# Fitting an antibody to a Roseiflexus kinase

A tyrosine sits near the start of one helix, where the heavy and light chains of our antibody both reach it. It belongs to our target, a putative anti-sigma regulatory factor and serine/threonine protein kinase from Roseiflexus. Every structure here is computed, and every binding change is a model's judgment of the interface, with nothing measured.

Target: MHTFMPDTQHIHVASGYDVVLVRQHVRQMARESGFTLPLQARMTAVVSEIARMALDHHWNADFTFRRITHRGYNEIEVLCRSDCMRRDQESVAGLLHDVQALIGDGTLVVNQHIGQLTIRFHA

Starting antibody Fv: VH: QVQLLQSGAELVRPGASVTLSCKASGYTFTDYHIHWVKQTPVRGLDWIGAFSPKLGVAASNQKVKGRAILTADKSSSTAYMELRSLTSEDSAVYYCTRTNPFDYNPVWGTGTTVTVSS VL: DVLMTQTPLSLPVSLGGQASISCRSSQSFLGGNRYKLLEWYLQKPGQSPKLLIYKLSNRASGVPDRFSGSGSGTDFTLKISRVETEDLGVYYCFQRGYDYPTFGGGTKLEIK

The predicted pose of the binder on its target:
């Protein structure tokens, strides 16, 4: 594969096909960053569930994708931003409960007052 | 003036492949996803898939089962759909359309007629 | 896959009359709001489709207020008051709430 992978990319999620595009993009980034197949599946599932929640609750969320290269490993960061999510504390709590087991040794950070979720996984 | 100019009519044999083009002008190409829609008299409009020029990824419906390859060339602002392993059921008019969730002002291409004939 | 069923398939109407087009989705909802991602398109003879209604009930730019969309759950309706000759053509409902967006089969609006 002869590809240049931009360090930061962005998509707005407002339709069902946007969730599919997010899912495809995260899977591709994880594969190209050297993630194992189980880790690719876990990260894809977490990010897809966040995108699905954003669609179900009309958050009009913006997703930003970043690959961070460290010495000896790669990290993928996904930011989900929404003004509507800032005011939807119950949905965020439910989401955290639903994806907790899939996070594993990754991180999910909630910055509720600015309406931001930050997801990080590393190889 | 925003326009999507589609390639001309295609007459192809069963089992062959065809590549349809959709040249965009009048806007920033990477700001919009490109969708492809099939139309026949019997079934009406049928969504085939979407491509994000910004992300370089596609989504397509199950009916095409990986036969549709959606791509784009950013330097020429042109989206492409390759359809492989054509059958008579692929005879249709194919539209490209750009959509963006922020402005709800979709623009449709002029359509390309594909005829698959033995 | 979400099947969108439109009725009627053909709708003859008098000029100045009222038209009502029904669209029903096959998807069973468990508390979701995705049904609101419903659109209506009009395709006039020899033209590409044009958006009329988005997000269930919002009129697209330049669409007269005699067009209205409504619905909830699985049942959706487009109403056209005082039908004019420029309204003739095929109407499609379209959902984009699920992974694979789908069109209804179409309803041809024509003069009696």
């Amino acid at each position: 594969m002869h590809t240049f992978m931009p360090d930061t990319q962005h998509i707005h999620v407002a339709s069902g096909y946007d969730v599919v595009l997010v899912r495809q993009h995260v899977r591709q980034m994880a594969r190209e960053s050297g993630f194992t197949l189980p880790l690719q599946a876990r990260m894809t599932a977490v990010v897809s569930e966040i995108a699905r929640m954003a669609l179900d609750h009309h958050w009009n969320a913006d997703f930003t994708f970043r690959r961070i290269t460290h010495r000896g490993y790669n990290e993928i960061e996904v930011l989900c931003r929404s003004d509507c999510m800032r005011r939807d504390q119950e949905s965020v709590a439910g989401l955290l409960h639903d994806v907790q087991a899939l996070i594993g040794d990754g991180t999910l950070v909630v910055n509720q007052h600015i309406g931001q979720l930050t997801i990080r996984f590393h190889a | 003036q925003v326009q999507l100019l589609q390639s001309g009519a295609e007459l192809v044999r069963p089992g062959a492949s065809v590549t349809l083009s959709c040249k965009a002008s009048g806007y920033t190409f990477t700001d919009y996803h490109i969708h492809w829609v099939k139309q026949t008299p019997v079934r009406g409009l049928d969504w085939i898939g979407a491509f994000s020029p910004k992300l370089g990824v596609a989504a397509s419906n199950q009916k095409v089962k990986g036969r549709a390859i959606l791509t784009a060339d950013k330097s020429s602002s042109t989206a492409y759909m390759e359809l492989r392993s054509l059958t008579s059921e692929d005879s249709a008019v194919y539209y490209c359309t750009r959509t963006n969730p922020f402005d709800y002002n979709p623009v449709w291409g002029t359509g390309t007629t594909v005829t698959v004939s033995s | 896959d979400v099947l969108m069923t439109q009725t009627p398939l053909s709708l003859p109407v008098s000029l100045g009359g009222q038209a009502s087009i029904s669209c029903r989705s096959s998807q069973s909802f468990l508390g979701g709001n995705r049904y609101k991602l419903l659109e209506w398109y009009l395709q006039k003879p020899g033209q590409s489709p044009k958006l009329l209604i988005y997000k269930l009930s919002n009129r697209a730019s330049g669409v007269p207020d005699r067009f209205s969309g409504s619905g909830s759950g699985t049942d959706f309706t487009l109403k056209i008051s005082r039908v004019e000759t420029e309204d003739l053509g095929v109407y499609y409902c379209f959902q984009r709430g699920y992974d694979y967006p789908t069109f209804g089969g179409g309803t041809k609006l024509e003069i009696k």

Numbering runs sequentially along each chain. Our tyrosine is target Y17, touched by heavy-chain H35 and light-chain P101. The heavy chain also covers the neighboring strand, while the light chain extends toward target D56 and H58. Each round modifies the baseline, meaning the best design so far.

## The light-chain edge and the target strand

In round one, light-chain N33Y+Y35E+G97A appears beneficial to predicted binding. Y33 lies against target H58, as the asparagine did, but its backbone hydrogen bond now goes to target D56. Position 35 makes no lasting contact either way, and position 97 still only grazes the target. We cannot divide the credit, and all three enter the baseline.

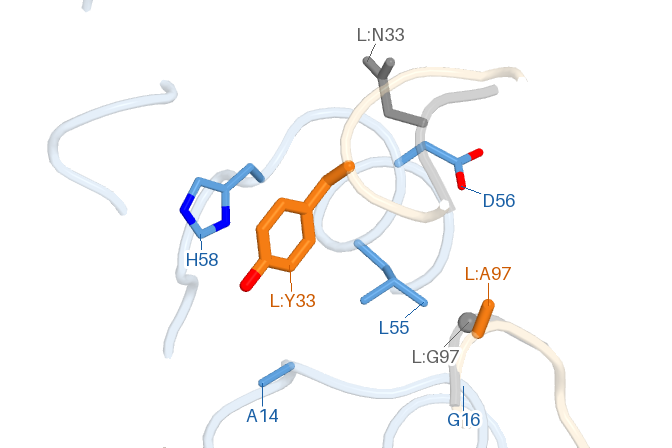
Light-chain N33Y and G97A near target L55, D56 and H58, with old side chains gray, new ones orange and target residues blue. These views use one predicted model apiece and draw its polar contacts as dashes; the text goes by what most predictions agree on, which may be fewer bonds.

Our model estimates that heavy-chain K54E, in round two, boosts binding. Both residues make a backbone hydrogen bond to target Q9. The glutamate also packs against Q9, and trades the lysine's hydrogen bond to target H10 for one to that residue's backbone. A carboxylate can accept a bond from a backbone amide, which may suit this strand. We keep E54.

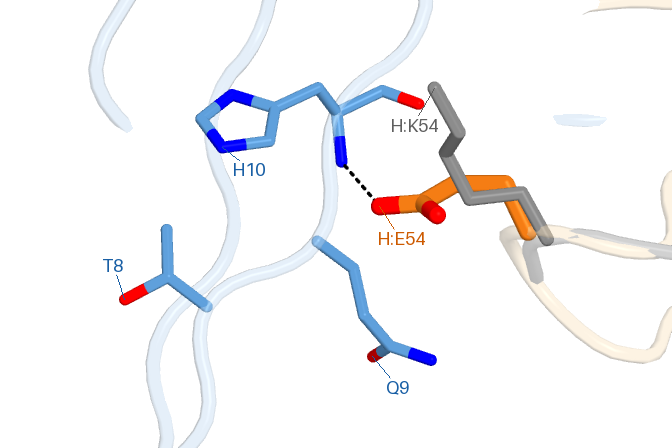
Heavy-chain K54E beside target T8, Q9 and H10.

## Around the central helix and target D56

Round three tests heavy-chain L55A with light-chain R34W+R96Q: a large loss in predicted affinity. The model cannot place this variant reliably. In the baseline, heavy-chain L55 nestles among target Q9, I11, H25 and F65, light-chain R34 pairs with target D56, and light-chain R96 hydrogen-bonds to target S15 and G16. Shrinking the leucine could leave a cavity, but three sites change together.

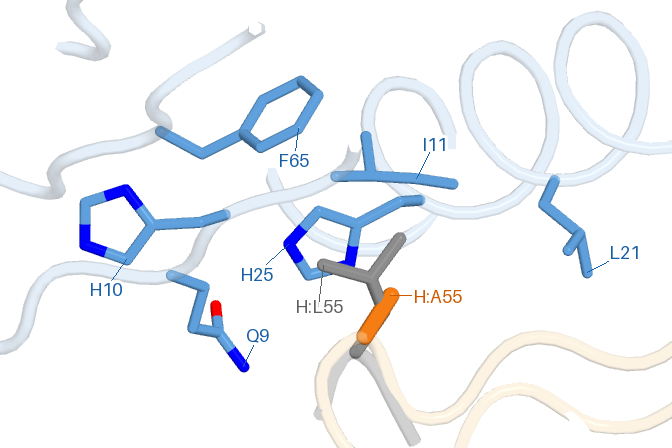
Heavy-chain L55A, laid onto the earlier design's pose, near target Q9, I11, H25 and F65.

In round four, light-chain G32R+Y33F+A97W appears inconsequential for predicted binding. R32 finds no stable partner, F33 adds target H57 to its contact with H58, and W97 reaches target L55 and D56. Light-chain D99 gains a salt bridge to target R52, while light-chain R34 loses its bridge to D56. These changes may cancel, and the baseline stands.

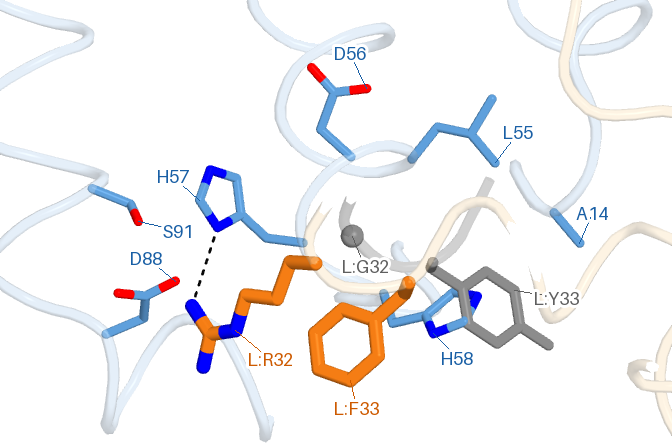
Light-chain Y33F and G32R near target D56, H57 and H58.

For round five, our model estimates that heavy-chain E54K+V57L with light-chain L37S sharply diminishes binding. No trustworthy pose emerges. The variant undoes the helpful glutamate, enlarges a valine that rests on target L21, Q24 and H25, and alters a light-chain leucine with only glancing contacts. The reversal plausibly contributes, though we cannot apportion the loss.

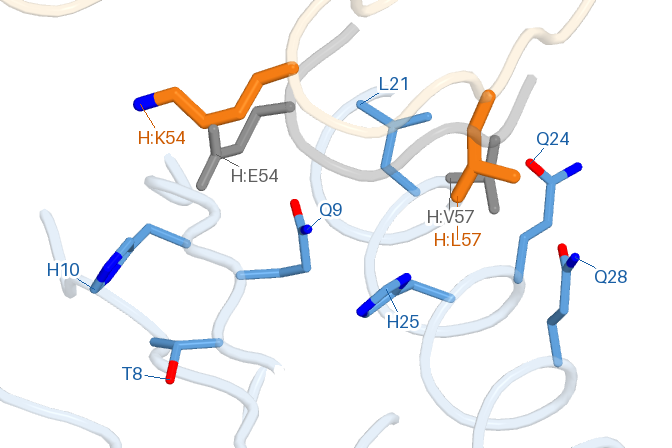
Heavy-chain V57L and E54K near target Q9, H10, L21, Q24 and H25.

Round six brings light-chain R34Y: essentially no change in predicted affinity. The arginine bridges to target D56 but also sits near the like-charged target R52. Tyrosine instead hydrogen-bonds to R52 and lies against target L55 and D56, and light-chain D99 picks up a bridge to R52. Shedding an attraction along with a repulsion may be an even trade. We retain arginine.

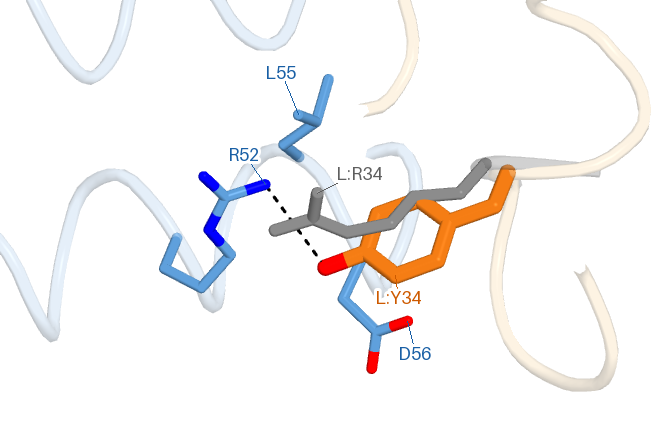
Light-chain R34Y beside target R52, L55 and D56.

## Beside target Y17 and L21

Heavy-chain A50P, in round seven, appears strongly detrimental to predicted binding. Alanine just brushes target L21, whereas proline packs against both L21 and Y17, although heavy-chain V57 loses target Q24. The contacts hardly explain so large a drop. Proline restricts the backbone and lacks an amide hydrogen, so it may strain the base of this binding loop.

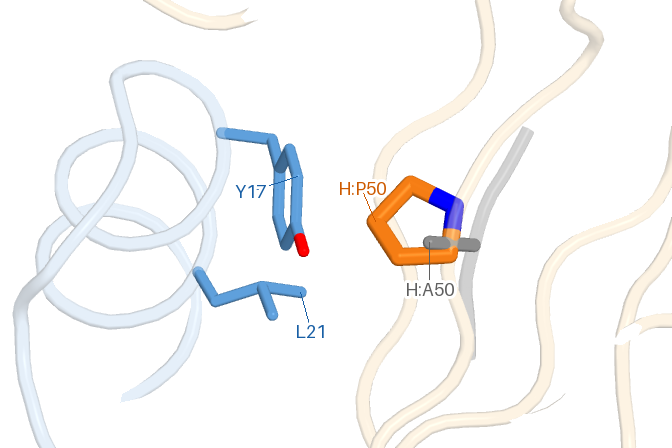
Heavy-chain A50P beside target Y17 and L21.

In round eight, our model estimates that heavy-chain T99V with light-chain R34F+Y98L greatly weakens binding. Heavy-chain position 99 loses its faint touch on target Y17. On the light chain, F34 gives up the salt bridge without finding a stable contact, and L98 skims target G16 and Y17 as the tyrosine did. This round alone cannot identify the cause.

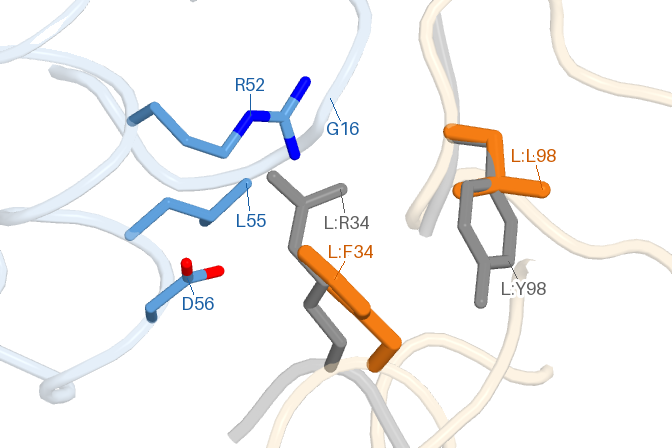
Light-chain R34F and Y98L near target G16, R52, L55 and D56.

## The light-chain loops and target V20

Round nine takes light-chain R34F alone: about the same predicted affinity, so the baseline stays. This time the ring settles against target L55 and D56, perhaps compensating for the salt bridge. That suggests round eight's loss comes from heavy-chain T99V, light-chain Y98L or the combination, even though those two positions scarcely meet the target.

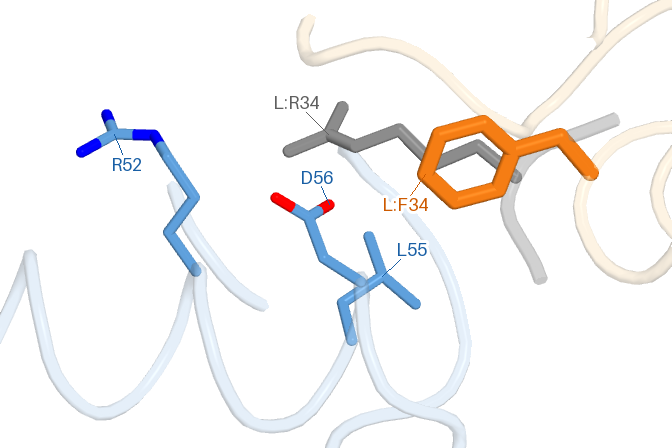
Light-chain R34F beside target R52, L55 and D56.

In round ten, heavy-chain F102W with light-chain Y98F+D99A appears very harmful to predicted binding. The model finds no dependable arrangement. In the baseline, heavy-chain F102 rests on target H12, while light-chain D99 touches target V20 and pairs with R23. The larger ring, the missing hydroxyl at 98 and the lost charge are all possible causes.

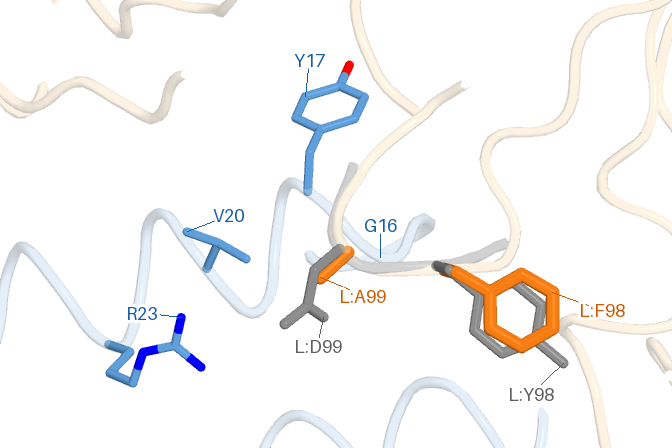
Light-chain D99A and Y98F near target G16, Y17, V20 and R23.

Our model estimates that heavy-chain A59V, in round eleven, leaves binding about unchanged. Valine meets the same greasy pair as alanine, target V20 and L21, while heavy-chain L55 and V57 lose target Q9 and Q24, respectively. The extra bulk seems to fit without helping, so alanine stays.

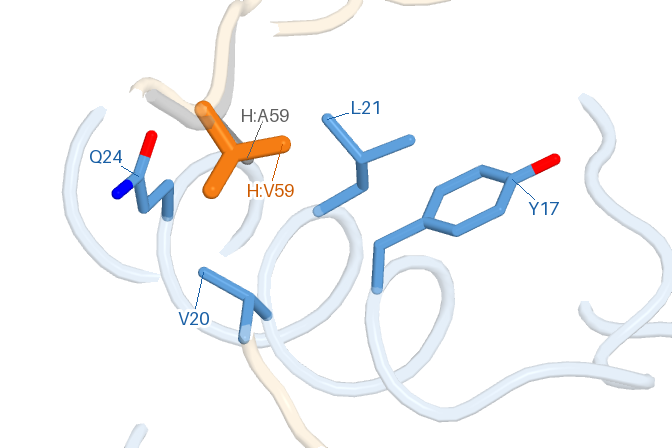
Heavy-chain A59V beside target V20 and L21.

## Along the helix to target H25

Round twelve combines heavy-chain V57Y with light-chain G32I+Y98F: a steep fall in predicted affinity. Heavy-chain Y57 keeps target H25 but leaves L21 and Q24 for Q28. Light-chain I32 makes no lasting contact, and F98 remains peripheral. Heavy-chain H33, H35 and E54 lose links to target I11, Y17 and Q9, respectively. The big ring may displace the heavy chain, but it is not tested alone.

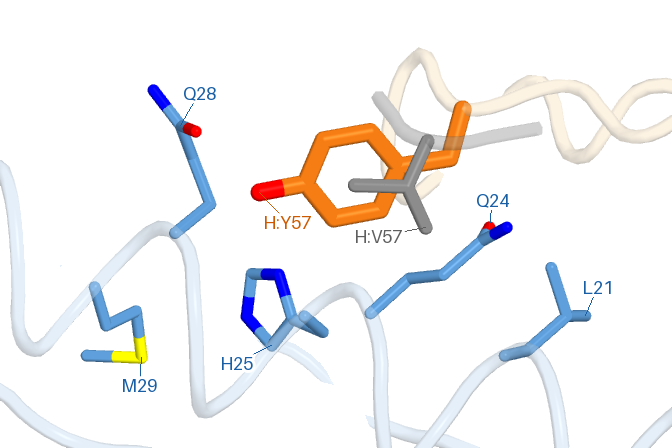
Heavy-chain V57Y near target L21, Q24, H25 and Q28.

## The target loop around S15

In round thirteen, heavy-chain P101S with light-chain R96T+D99T appears neutral for predicted binding. Heavy-chain S101 gives up packing on target H12 but hydrogen-bonds to S15, Y17 and D18. Light-chain T96 keeps the backbone bond to target G16 and exchanges S15 for Y17, while light-chain T99 keeps target V20 but loses the R23 bridge. The new bonds may offset the losses, and the baseline holds.

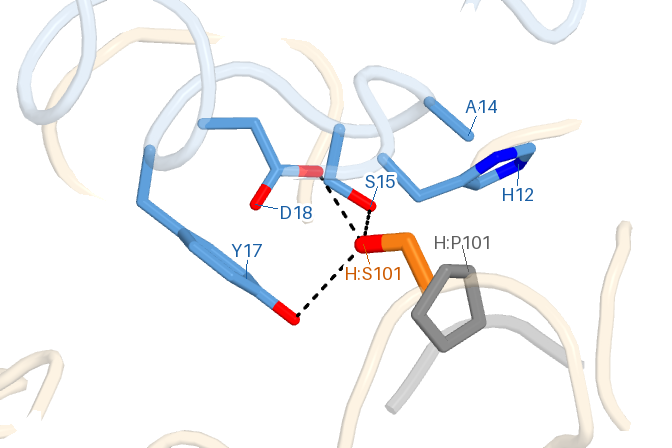
Heavy-chain P101S among target H12, A14, S15, Y17 and D18.

For round fourteen, our model estimates that light-chain Y33Q+R96S+D99E strengthens binding. Q33 trades packing on target H58 for a backbone hydrogen bond to it, and leans on target D56. S96 preserves the bonds to target S15 and G16 and adds contact with Y17. E99 retains target V20 and the R23 bridge, and heavy-chain S52 now meets target L21. Adding contacts while preserving the polar ones may explain the gain. All three join the baseline.

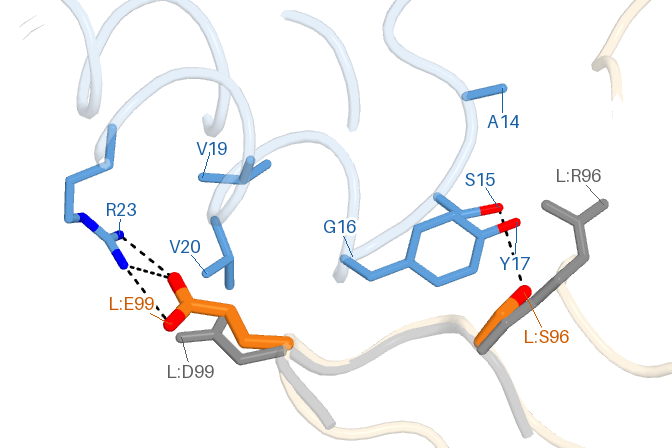
Light-chain D99E and R96S near target S15, G16, Y17, V20 and R23.

## Between strand and helix

Round fifteen tests heavy-chain L55W: a large loss in predicted affinity. Tryptophan keeps the leucine's packing partners and adds target H10, but the backbone bond to target H25 disappears. Heavy-chain H33 loses target I11 and L21, turning to Y17, and heavy-chain S52 also loses L21. The bulky ring probably pushes its neighbors off this hydrophobic patch.

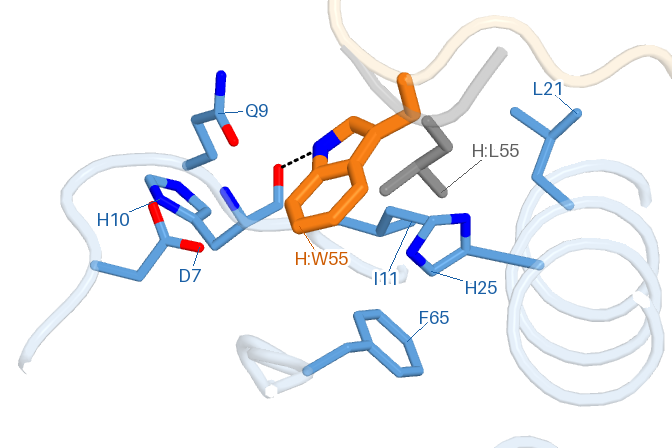
Heavy-chain L55W among target Q9, H10, I11, H25 and F65.

## What the predictions favor

The best design comes from round fourteen, with a confidently modelled interface and far better predicted binding than the start. It carries heavy-chain K54E and light-chain N33Q+Y35E+R96S+G97A+D99E.

Final antibody Fv: VH: QVQLLQSGAELVRPGASVTLSCKASGYTFTDYHIHWVKQTPVRGLDWIGAFSPELGVAASNQKVKGRAILTADKSSSTAYMELRSLTSEDSAVYYCTRTNPFDYNPVWGTGTTVTVSS VL: DVLMTQTPLSLPVSLGGQASISCRSSQSFLGGQREKLLEWYLQKPGQSPKLLIYKLSNRASGVPDRFSGSGSGTDFTLKISRVETEDLGVYYCFQSAYEYPTFGGGTKLEIK

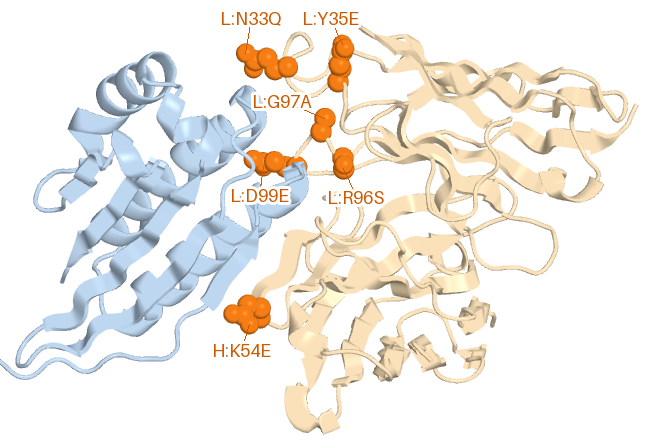
The final complex, with the target pale blue, the antibody pale orange and side chains that differ from the start as orange spheres.

On the heavy chain, the predictions favor glutamate at 54 against the target strand, leucine at 55 among target I11, H25 and F65, and compact hydrophobic residues at 57 and 59 over target L21. Target Y17 stays surrounded by heavy-chain H35 and W47 and light-chain S96 and P101.

On the light chain, they favor glutamine at 33 beside target D56 and H58, a small polar residue at 96 by target S15 and G16, and an acid at 99 facing target R23, although these are supported only as a set. Position 34 accepts arginine, tyrosine or phenylalanine.

They argue against proline at heavy-chain 50 and tryptophan at heavy-chain 55. With less certainty, they discourage shrinking heavy-chain 55, enlarging heavy-chain 57 or replacing light-chain Y98. A substitution here can gain contacts of its own and still lower predicted binding, so watch what its neighbors lose.